# Mutating a minibinder against a SAM-dependent methyltransferase

The target was a SAM-dependent methyltransferase from Betaproteobacteria.

Target sequence: MSTETFSADWLSLREPFDAAARAEAAVRLRLGARLDALRPPAGTPWRVIDLACGTGANQRWLSPHLQGPQEWLMVDHDDSLLRRVPDPASGVAILRQRLDLMASLETLPWHAAHLVTASALLDLVGTAWLQRLVAACASARVPLLLALSVDGRHLWQPRDPLDEEVAALFAGHQRRDKGLGSALGAQAANTLLPALRKAGYSVVQARSDWRVNGLRDAAGPYLLKSLIDGMADAAVEQDAGQAAAVRGWQARRRDLATTTRLRVGHVDVLAWPR

Starting binder sequence: MSEYRKLAKKMVAKLESKLKRAKENGDSPEKIIQIKDQLRVVRHWLKYNSGDSDPSSFLFILIVLLQQAND

Modelled complex:
């Protein structure tokens, strides 16, 4: 998959907010107990595939939740991000694999994996690719853990009159064909869950919202400003005729960042074969 | 002892030699990291799969190493 390259700085900035959101979802998913029930037989290491792994934040977060030795295949199309994946803790080994997941998803060692996982991936892909993912998982009967899939909710405090219009433009931009066909954006989880159930999977989900507090979180204003700028740029690209209004919204939001709270909606999904 | 353990031990020796040569030749950081990953994962398998008769555990490693050799 080569639809989008995330900067290492953005991935580092978001990591603590991702971690807090995932910790909240993990309680509702009963993630620790469910992963323990899915573990390989005693004396066999976990074999995990991390799809579109970036700098490895998903592996760093998830690895402590897996009991015992682990072997991870860390897959991304961007070599510069893969080089930033740290050496793992004792008892864990990684292989860094550059791969275009759009072209080569089926070449991964699905049948030998105990878990396939990804974070912040689903909004970048379309229906055809999701069908390929489900088919590969189902053929190998491998569990799937997908974290931090956007659901389109942006809940600002205080509110601004243009919040909803900017969010709608941003959502439309997320669905654009960026060279790999139309993406599902915020609709990806709604497409995935029924497909997994039809393929014979049990599925649980939980909200994994970012809760950003510009006043109380030291990194909060930086995250908010990065998100505001990215949303504004995407919205202007989506509808140049609204550029002045969107740039006005951007300026107001940046001025308020140190006193603004924002909830960004995400969902985490755990699925396993029945 | 499984045939996979014998193969894995031979692979460690070959990867150690390959790493030494890559460093001496000034190969790219990307290639050196790849060889280090390969060596570490085969050593990890040898450490944690003692007596394992399940061929899928070693096949996970082999599939990836073969794909990397074709790059």
């Amino acid at each position: 998959m080569s639809t989008e390259t995330f900067s290492a700085d953005w991935l580092s900035l978001r990591e603590p907010f991702d971690a807090a959101a995932r910790a909240e979802a993990a309680v509702r998913l009963r993630l620790g107990a469910r992963l323990d029930a899915l573990r390989p037989p005693a004396g066999t290491p976990w074999r995990v595939i991390d799809l579109a792994c970036g700098t490895g934040a998903n592996q760093r977060w998830l690895s402590p939740h897996l009991q015992g030795p682990q072997e991870w295949l860390m897959v991304d199309h961007d070599d510069s991000l893969l080089r930033r994946v740290p050496d793992p803790a004792s008892g864990v080994a990684i292989l860094r694999q550059r791969l275009d997941l759009m072209a080569s998803l089926e070449t991964l060692p699905w049948h030998a994996a105990h878990l396939v996982t990804a974070s912040a991936l689903l909004d970048l892909v379309g229906t055809a690719w999701l069908q390929r993912l489900v088919a590969a998982c189902a053929s190998a009967r491998v569990p799937l853990l997908l974290a931090l899939s956007v659901d389109g909710r942006h809940l600002w405090q205080p509110r601004d009159p243009l919040d909803e219009e900017v969010a709608a433009l941003f959502a439309g931009h997320q669905r654009r064909d960026k060279g790999l066909g139309s993406a599902l954006g915020a609709q990806a989880a709604n497409t995935l869950l029924p497909a997994l159930r039809k393929a014979g999977y049990s599925v649980v989900q939980a909200r994994s919202d970012w809760r950003v507090n510009g006043l109380r979180d030291a990194a909060g204003p930086y995250l908010l400003k990065s998100l505001i700028d990215g949303m504004a740029d995407a919205a202007v690209e989506q509808d140049a005729g609204q550029a002045a209004a969107v740039r006005g919204w951007q300026a107001r939001r940046r001025d308020l960042a140190t006193t603004t709270r924002l909830r960004v909606g995400h969902v985490d999904v755990l699925a396993w074969p029945r | 002892m499984s045939e996979y353990r014998k193969l894995a031990k031979k692979m460690v020796a070959k990867l150690e030699s390959k790493l030494k040569r890559a460093k001496e030749n000034g190969d790219s950081p990307e290639k050196i990291i790849q060889i280090k990953d390969q060596l570490r994962v085969v050593r990890h398998w040898l450490k944690y799969n003692s007596g394992d008769s399940d061929p899928s555990s070693f096949l996970f490693i082999l599939i990836v190493l073969l794909q990397q050799a074709n790059d």

All structures and binding changes described here were computed, not measured.

## Step 1: Ser56Glu

When Ser56Glu was introduced into the starting binder, the first template, the predicted complex was far weaker. Ser56, in a binder loop, had hydrogen-bonded to target Arg47. Glutamate lay against target Ala112 instead, while binder Asp54 and Ser57 picked up Arg47 and binder Phe60 lost target Ala113. The larger, charged side chain may have unsettled this region, and the template kept serine.

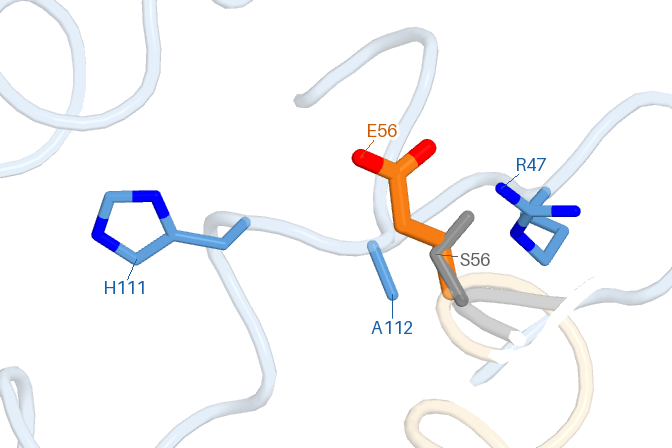
Ser56Glu near target Arg47, His111 and Ala112, with the old side chain gray, the new one orange and target residues blue. These views use one predicted model apiece and draw its polar contacts as dashes; some don't hold up in repeat predictions, and the text doesn't count them.

## Step 2: Tyr48Leu

There was reason to expect that Tyr48Leu made binding much weaker. Tyr48, on the binder's second helix, had rested on target Pro69 and Gly91, whereas leucine left the binder without a reliable placement. Proline and glycine offer a shallow surface that a flat ring probably covered better than a branched chain.

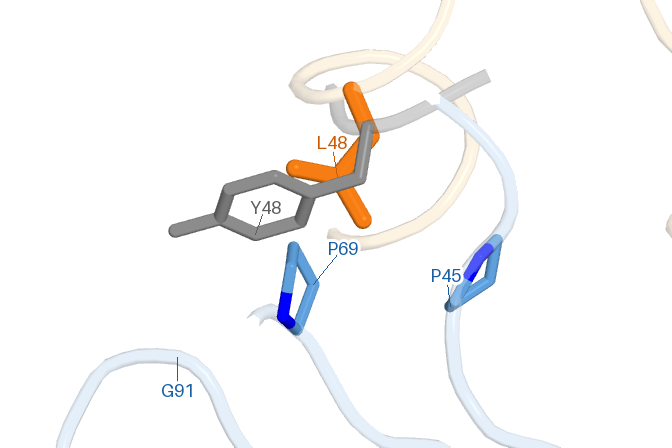
Tyr48Leu beside target Pro45, Pro69 and Gly91.

## Step 3: Val64Met

The Val64Met variant, set against the template, was a weaker binder in the prediction. From the binder's third helix, valine had touched target Leu73, Leu95 and Pro109. Methionine kept both leucines but lost the proline, and binder Ser56 lost its bond to target Arg47. Despite new contacts from binder Gln67 and Gln68, the longer side chain seemed a poorer fit.

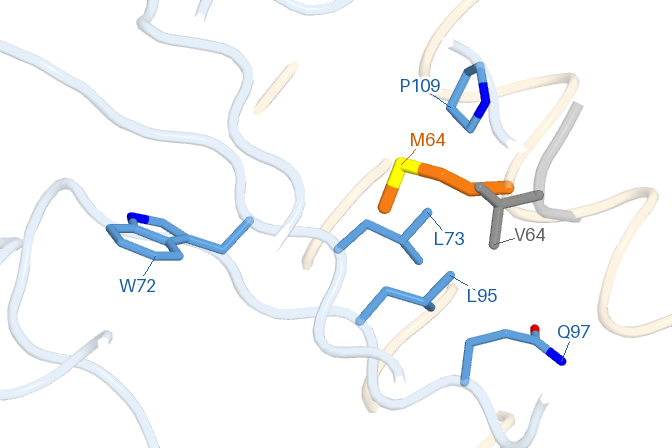
Val64Met among target Leu73, Leu95 and Pro109.

## Step 4: Val64Phe

Val64Phe was computed to bind far more loosely than the template. Phenylalanine held none of valine's contacts steadily, and the binder shifted. Its Phe60 came away from target Ile49 and Ala113, and its Ile63 from target Pro109. The ring was probably too bulky for this hydrophobic patch.

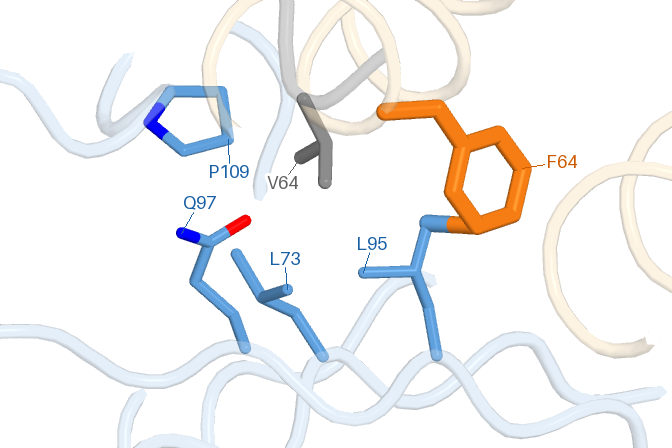
Val64Phe with target Leu73, Leu95, Gln97 and Pro109.

## Step 5: His44Ile and Gln67Tyr

When His44Ile and Gln67Tyr were introduced together, the modelled complex was much weaker. His44, on the second helix, had nestled among target Pro69, Gln70, Glu71, Val92 and Ala93, hydrogen-bonding to Glu71 and the backbones of Gln70 and Gly91. Gln67, on the third helix, had bonded to the backbone of target Thr107. The variant could not be placed with confidence. Isoleucine cannot replace histidine's hydrogen bonds, a plausible cause, but neither mutation was tried alone.

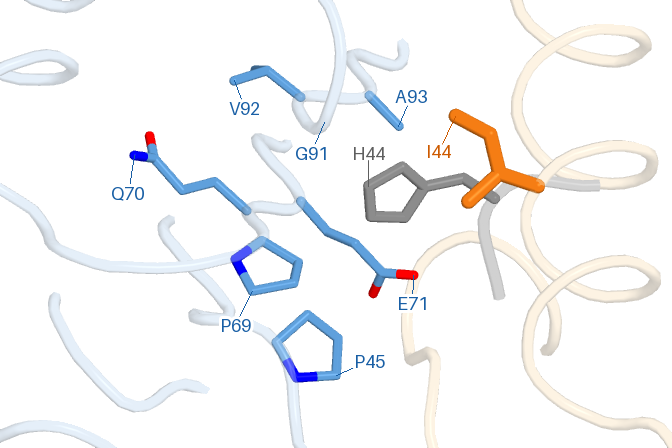
His44Ile amid target Pro69, Gln70, Glu71, Gly91, Val92 and Ala93.

## Step 6: Ser57Ala

Ser57Ala was expected to weaken binding. Serine, on the third helix, had only grazed target Arg47 and Glu71, and alanine still grazed Arg47. So small a change in contacts did not explain the loss.

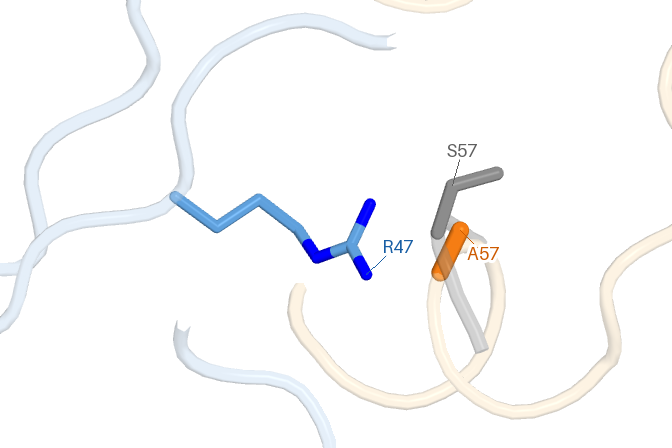
Ser57Ala next to target Arg47.

## Step 7: Asp37Leu

The Asp37Leu variant was predicted to be a far weaker binder than the template. Asp37, on the second helix, had lain against target Leu95 and Arg96, forming both a salt bridge with that arginine and a hydrogen bond to its backbone. With leucine, no dependable binding arrangement emerged. A hydrocarbon side chain can make neither polar link, so the mutation probably removed an anchor.

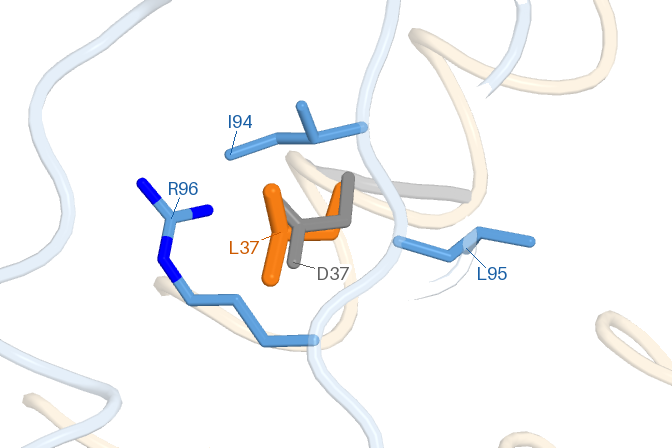
Asp37Leu laid onto the template's pose, with target Ile94, Leu95 and Arg96.

## Step 8: Gln67Thr

For Gln67Thr, the computed outcome was a looser binder than the template. Glutamine's hydrogen bond to the backbone of target Thr107 disappeared, and threonine only brushed target Gln97. Binder Phe60 also lost target Ala113. Threonine may have been too short to span the gap.

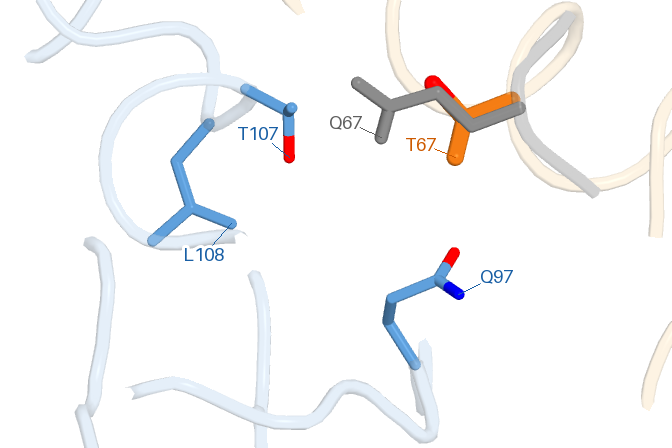
Gln67Thr near target Gln97, Thr107 and Leu108.

## Step 9: Gln67Leu

When Gln67Leu was introduced, the predicted complex was tighter. Leucine gave up the hydrogen bond to target Thr107 and leaned on that residue instead. Elsewhere, binder Val41 met target Glu71, and binder Ser50 formed a backbone-to-backbone hydrogen bond with target Gly43. Beside the threonine result, this suggested that reaching the target mattered more here than hydrogen-bonding to it. The variant became the template.

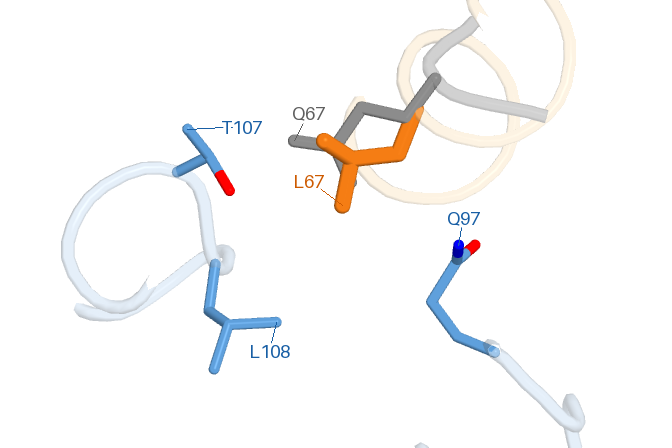
Gln67Leu near target Gln97, Thr107 and Leu108.

## Step 10: Glu30Asp and Tyr48Phe

There was reason to expect that Glu30Asp with Tyr48Phe made binding neither stronger nor weaker. On the second helix, aspartate preserved the salt bridge to target Arg83 but sat near the like charge of target Asp79. Phenylalanine covered target Pro69 and Gly91 as tyrosine had, suggesting that the ring mattered more than its hydroxyl, although the two mutations could have offset each other. Neither was kept.

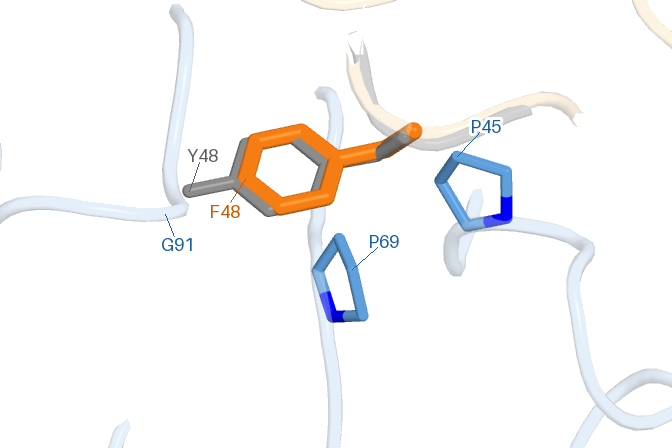
Tyr48Phe beside target Pro45, Pro69 and Gly91.

## Step 11: Ser57Ala

The Ser57Ala variant, set against the Leu67 template, was again a weaker binder in the model. Both side chains merely skimmed target Arg47, but binder Phe60 lost target Ala113 and binder Val64 lost target Pro109. Serine may have helped seat the third helix, though those losses had not appeared in step 6.

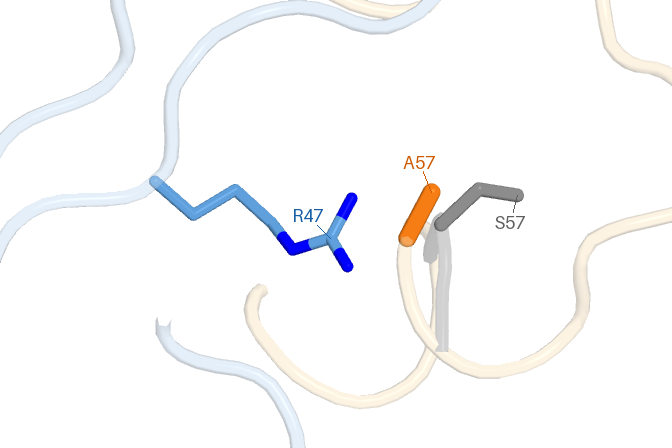
Ser57Ala alongside target Arg47.

## Step 12: Asp71Gln

Asp71Gln was computed to bind more tightly than the template. Aspartate, the binder's last residue, had scarcely reached target Gln97. Glutamine hydrogen-bonded to it and to the backbone of target Arg98, probably because it is longer and its amide can donate hydrogen bonds as well as accept them. Gln71 joined Leu67 in the template.

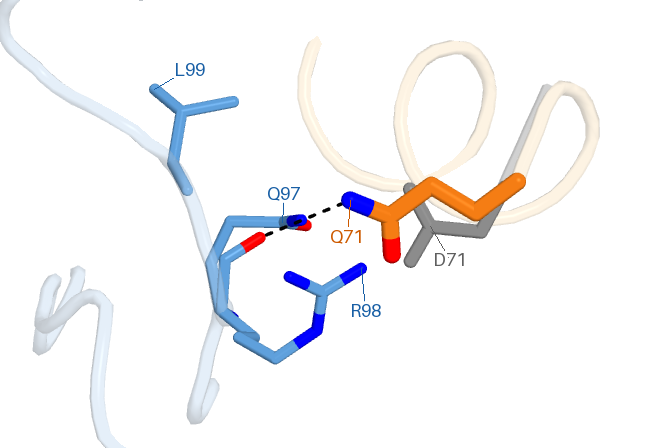
Asp71Gln with target Gln97, Arg98 and Leu99.

## Step 13: Glu30Met and Ser56Asn

When Glu30Met and Ser56Asn were introduced, the modelled complex was tighter. Glu30 had paired with target Arg83 while sitting close to the negative target Asp79. Methionine shed both the attraction and the repulsion, and settled against target Asp79, Leu82 and Arg96. In the loop, Ser56's backbone bond to target Arg47 gave way to an asparagine that bonded to the backbone of target His111 and touched target Ala112.

Binder Ile33 also reached target Arg83, binder Gln34 bonded to the backbone of target Arg96, and binder Asp54 paired with target Arg47, although binder Trp45, Phe60 and Val64 lost some packing. Glutamate at 56 had brought similar loop contacts without the His111 bond, so a shorter, neutral amide may have fitted better. Neither mutation could be credited alone, and both entered the template.

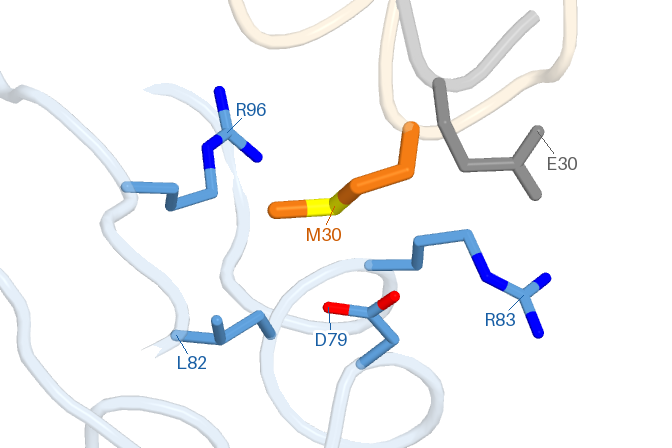
Glu30Met among target Asp79, Leu82, Arg83 and Arg96.

## Step 14: Val64Leu

Val64Leu was expected to make binding much weaker. Valine had sat on target Leu73 and Leu95, but leucine found no lasting contact, and binder Val41 lost target Glu71, Ala93 and Leu95. Even one extra carbon seemed enough to pry the surfaces apart. Flexible, unbranched methionine had perhaps adapted better than leucine or phenylalanine could.

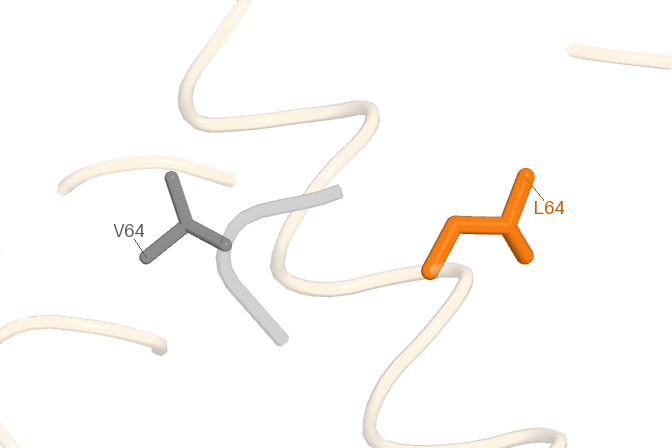
Val64Leu, with the previous binder laid onto the new pose.

## Step 15: Ser57Gln

The Ser57Gln variant, compared with the template, was predicted to be a weaker binder. Serine had made glancing contact with target Arg47, and glutamine did no more than graze target Thr44 and Arg47. Binder Leu67 gained a contact with target Gln97, so the contacts offered no clear reason for the decline.

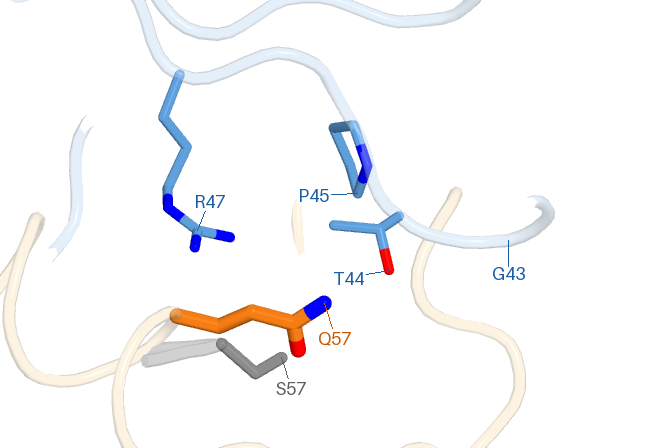
Ser57Gln near target Gly43, Thr44, Pro45 and Arg47.

## Step 16: Pro29Asp

For Pro29Asp, computed binding was about on par with the template. Both residues, on the second helix, hardly touched target Arg83, and aspartate formed no salt bridge with it. Binder Met30 and His44 lost packing against target Asp79 and Glu71, respectively, at little apparent cost. The template kept proline.

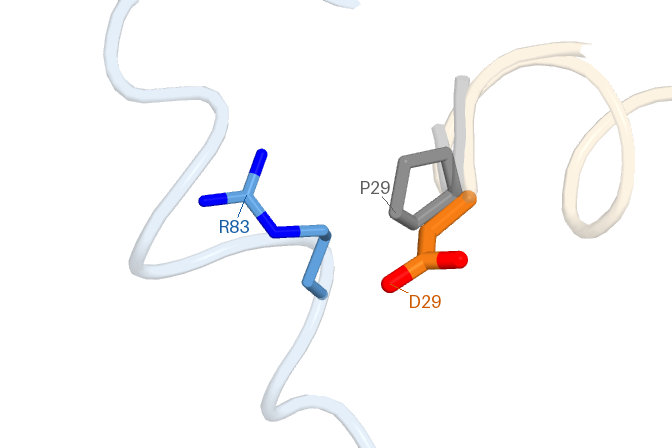
Pro29Asp next to target Arg83.

## Step 17: Phe60Tyr

When Phe60Tyr was introduced, the predicted complex was far weaker. Phe60, on the third helix, had fitted among target Arg47, Ile49, Glu71, Leu73, Pro109 and Ala112. Tyrosine lost Ile49, Glu71 and Leu73 from that set. Binder Gln68 and Gln71 also lost their bonds to target Gln97, though binder Leu67 regained target Thr107. A hydroxyl needs room and is costly to bury, which probably kept the ring from seating fully. The template stayed unchanged.

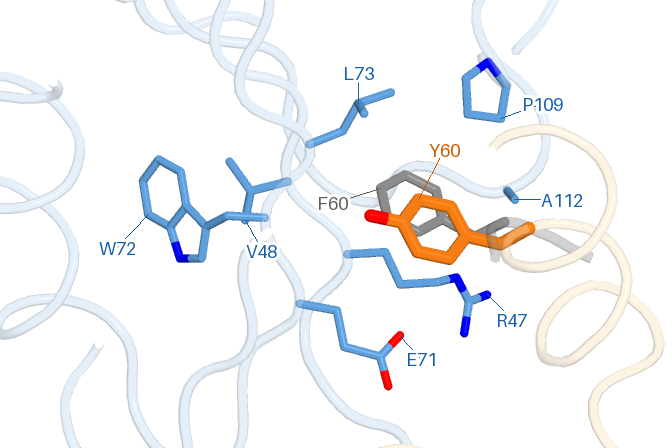
Phe60Tyr among target Arg47, Glu71, Leu73, Pro109 and Ala112.

## The resulting design

The best design was the template from step 13, carrying Glu30Met, Ser56Asn, Gln67Leu and Asp71Gln. It was predicted to bind far better than the starting binder, through a confidently modelled interface.

Final binder sequence: MSEYRKLAKKMVAKLESKLKRAKENGDSPMKIIQIKDQLRVVRHWLKYNSGDSDPNSFLFILIVLLLQANQ

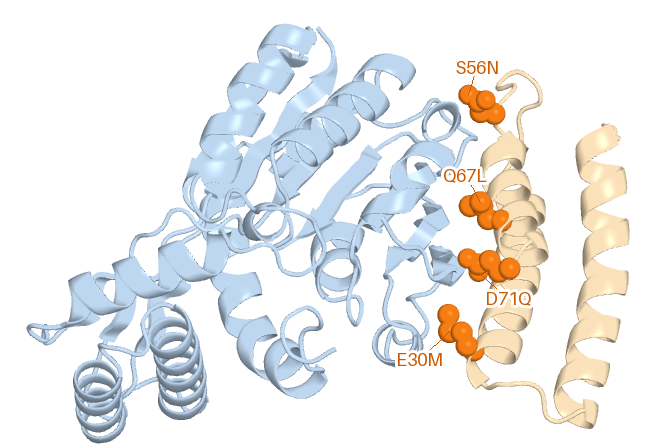
The whole final complex, with the target pale blue, the binder pale orange and the mutated side chains as orange spheres.

## What this target wanted from a binder

At the centre, the predictions favored the binder's original side chains: phenylalanine at 60 and a compact valine at 64, facing the hydrophobic surface around target Leu73. Along the second helix, they favored aspartate at 37 for target Arg96 and an aromatic ring at 48 over target Pro69 and Gly91. Binder His44 looked like another polar anchor, although it was changed only as part of a pair.

The predicted gains came around the edges, from leucine at binder position 67, a hydrogen-bonding glutamine at 71, and methionine at 30 together with asparagine at 56. Leu67 had no steady target contact in the final model, so the reason for its benefit remained uncertain.

The predictions argued against enlarging binder Val64, adding a hydroxyl to Phe60, or placing leucine at 37 or 48, glutamate at 56 or threonine at 67. They also favored keeping Ser57, where both replacements did harm even though the residue hardly met the target.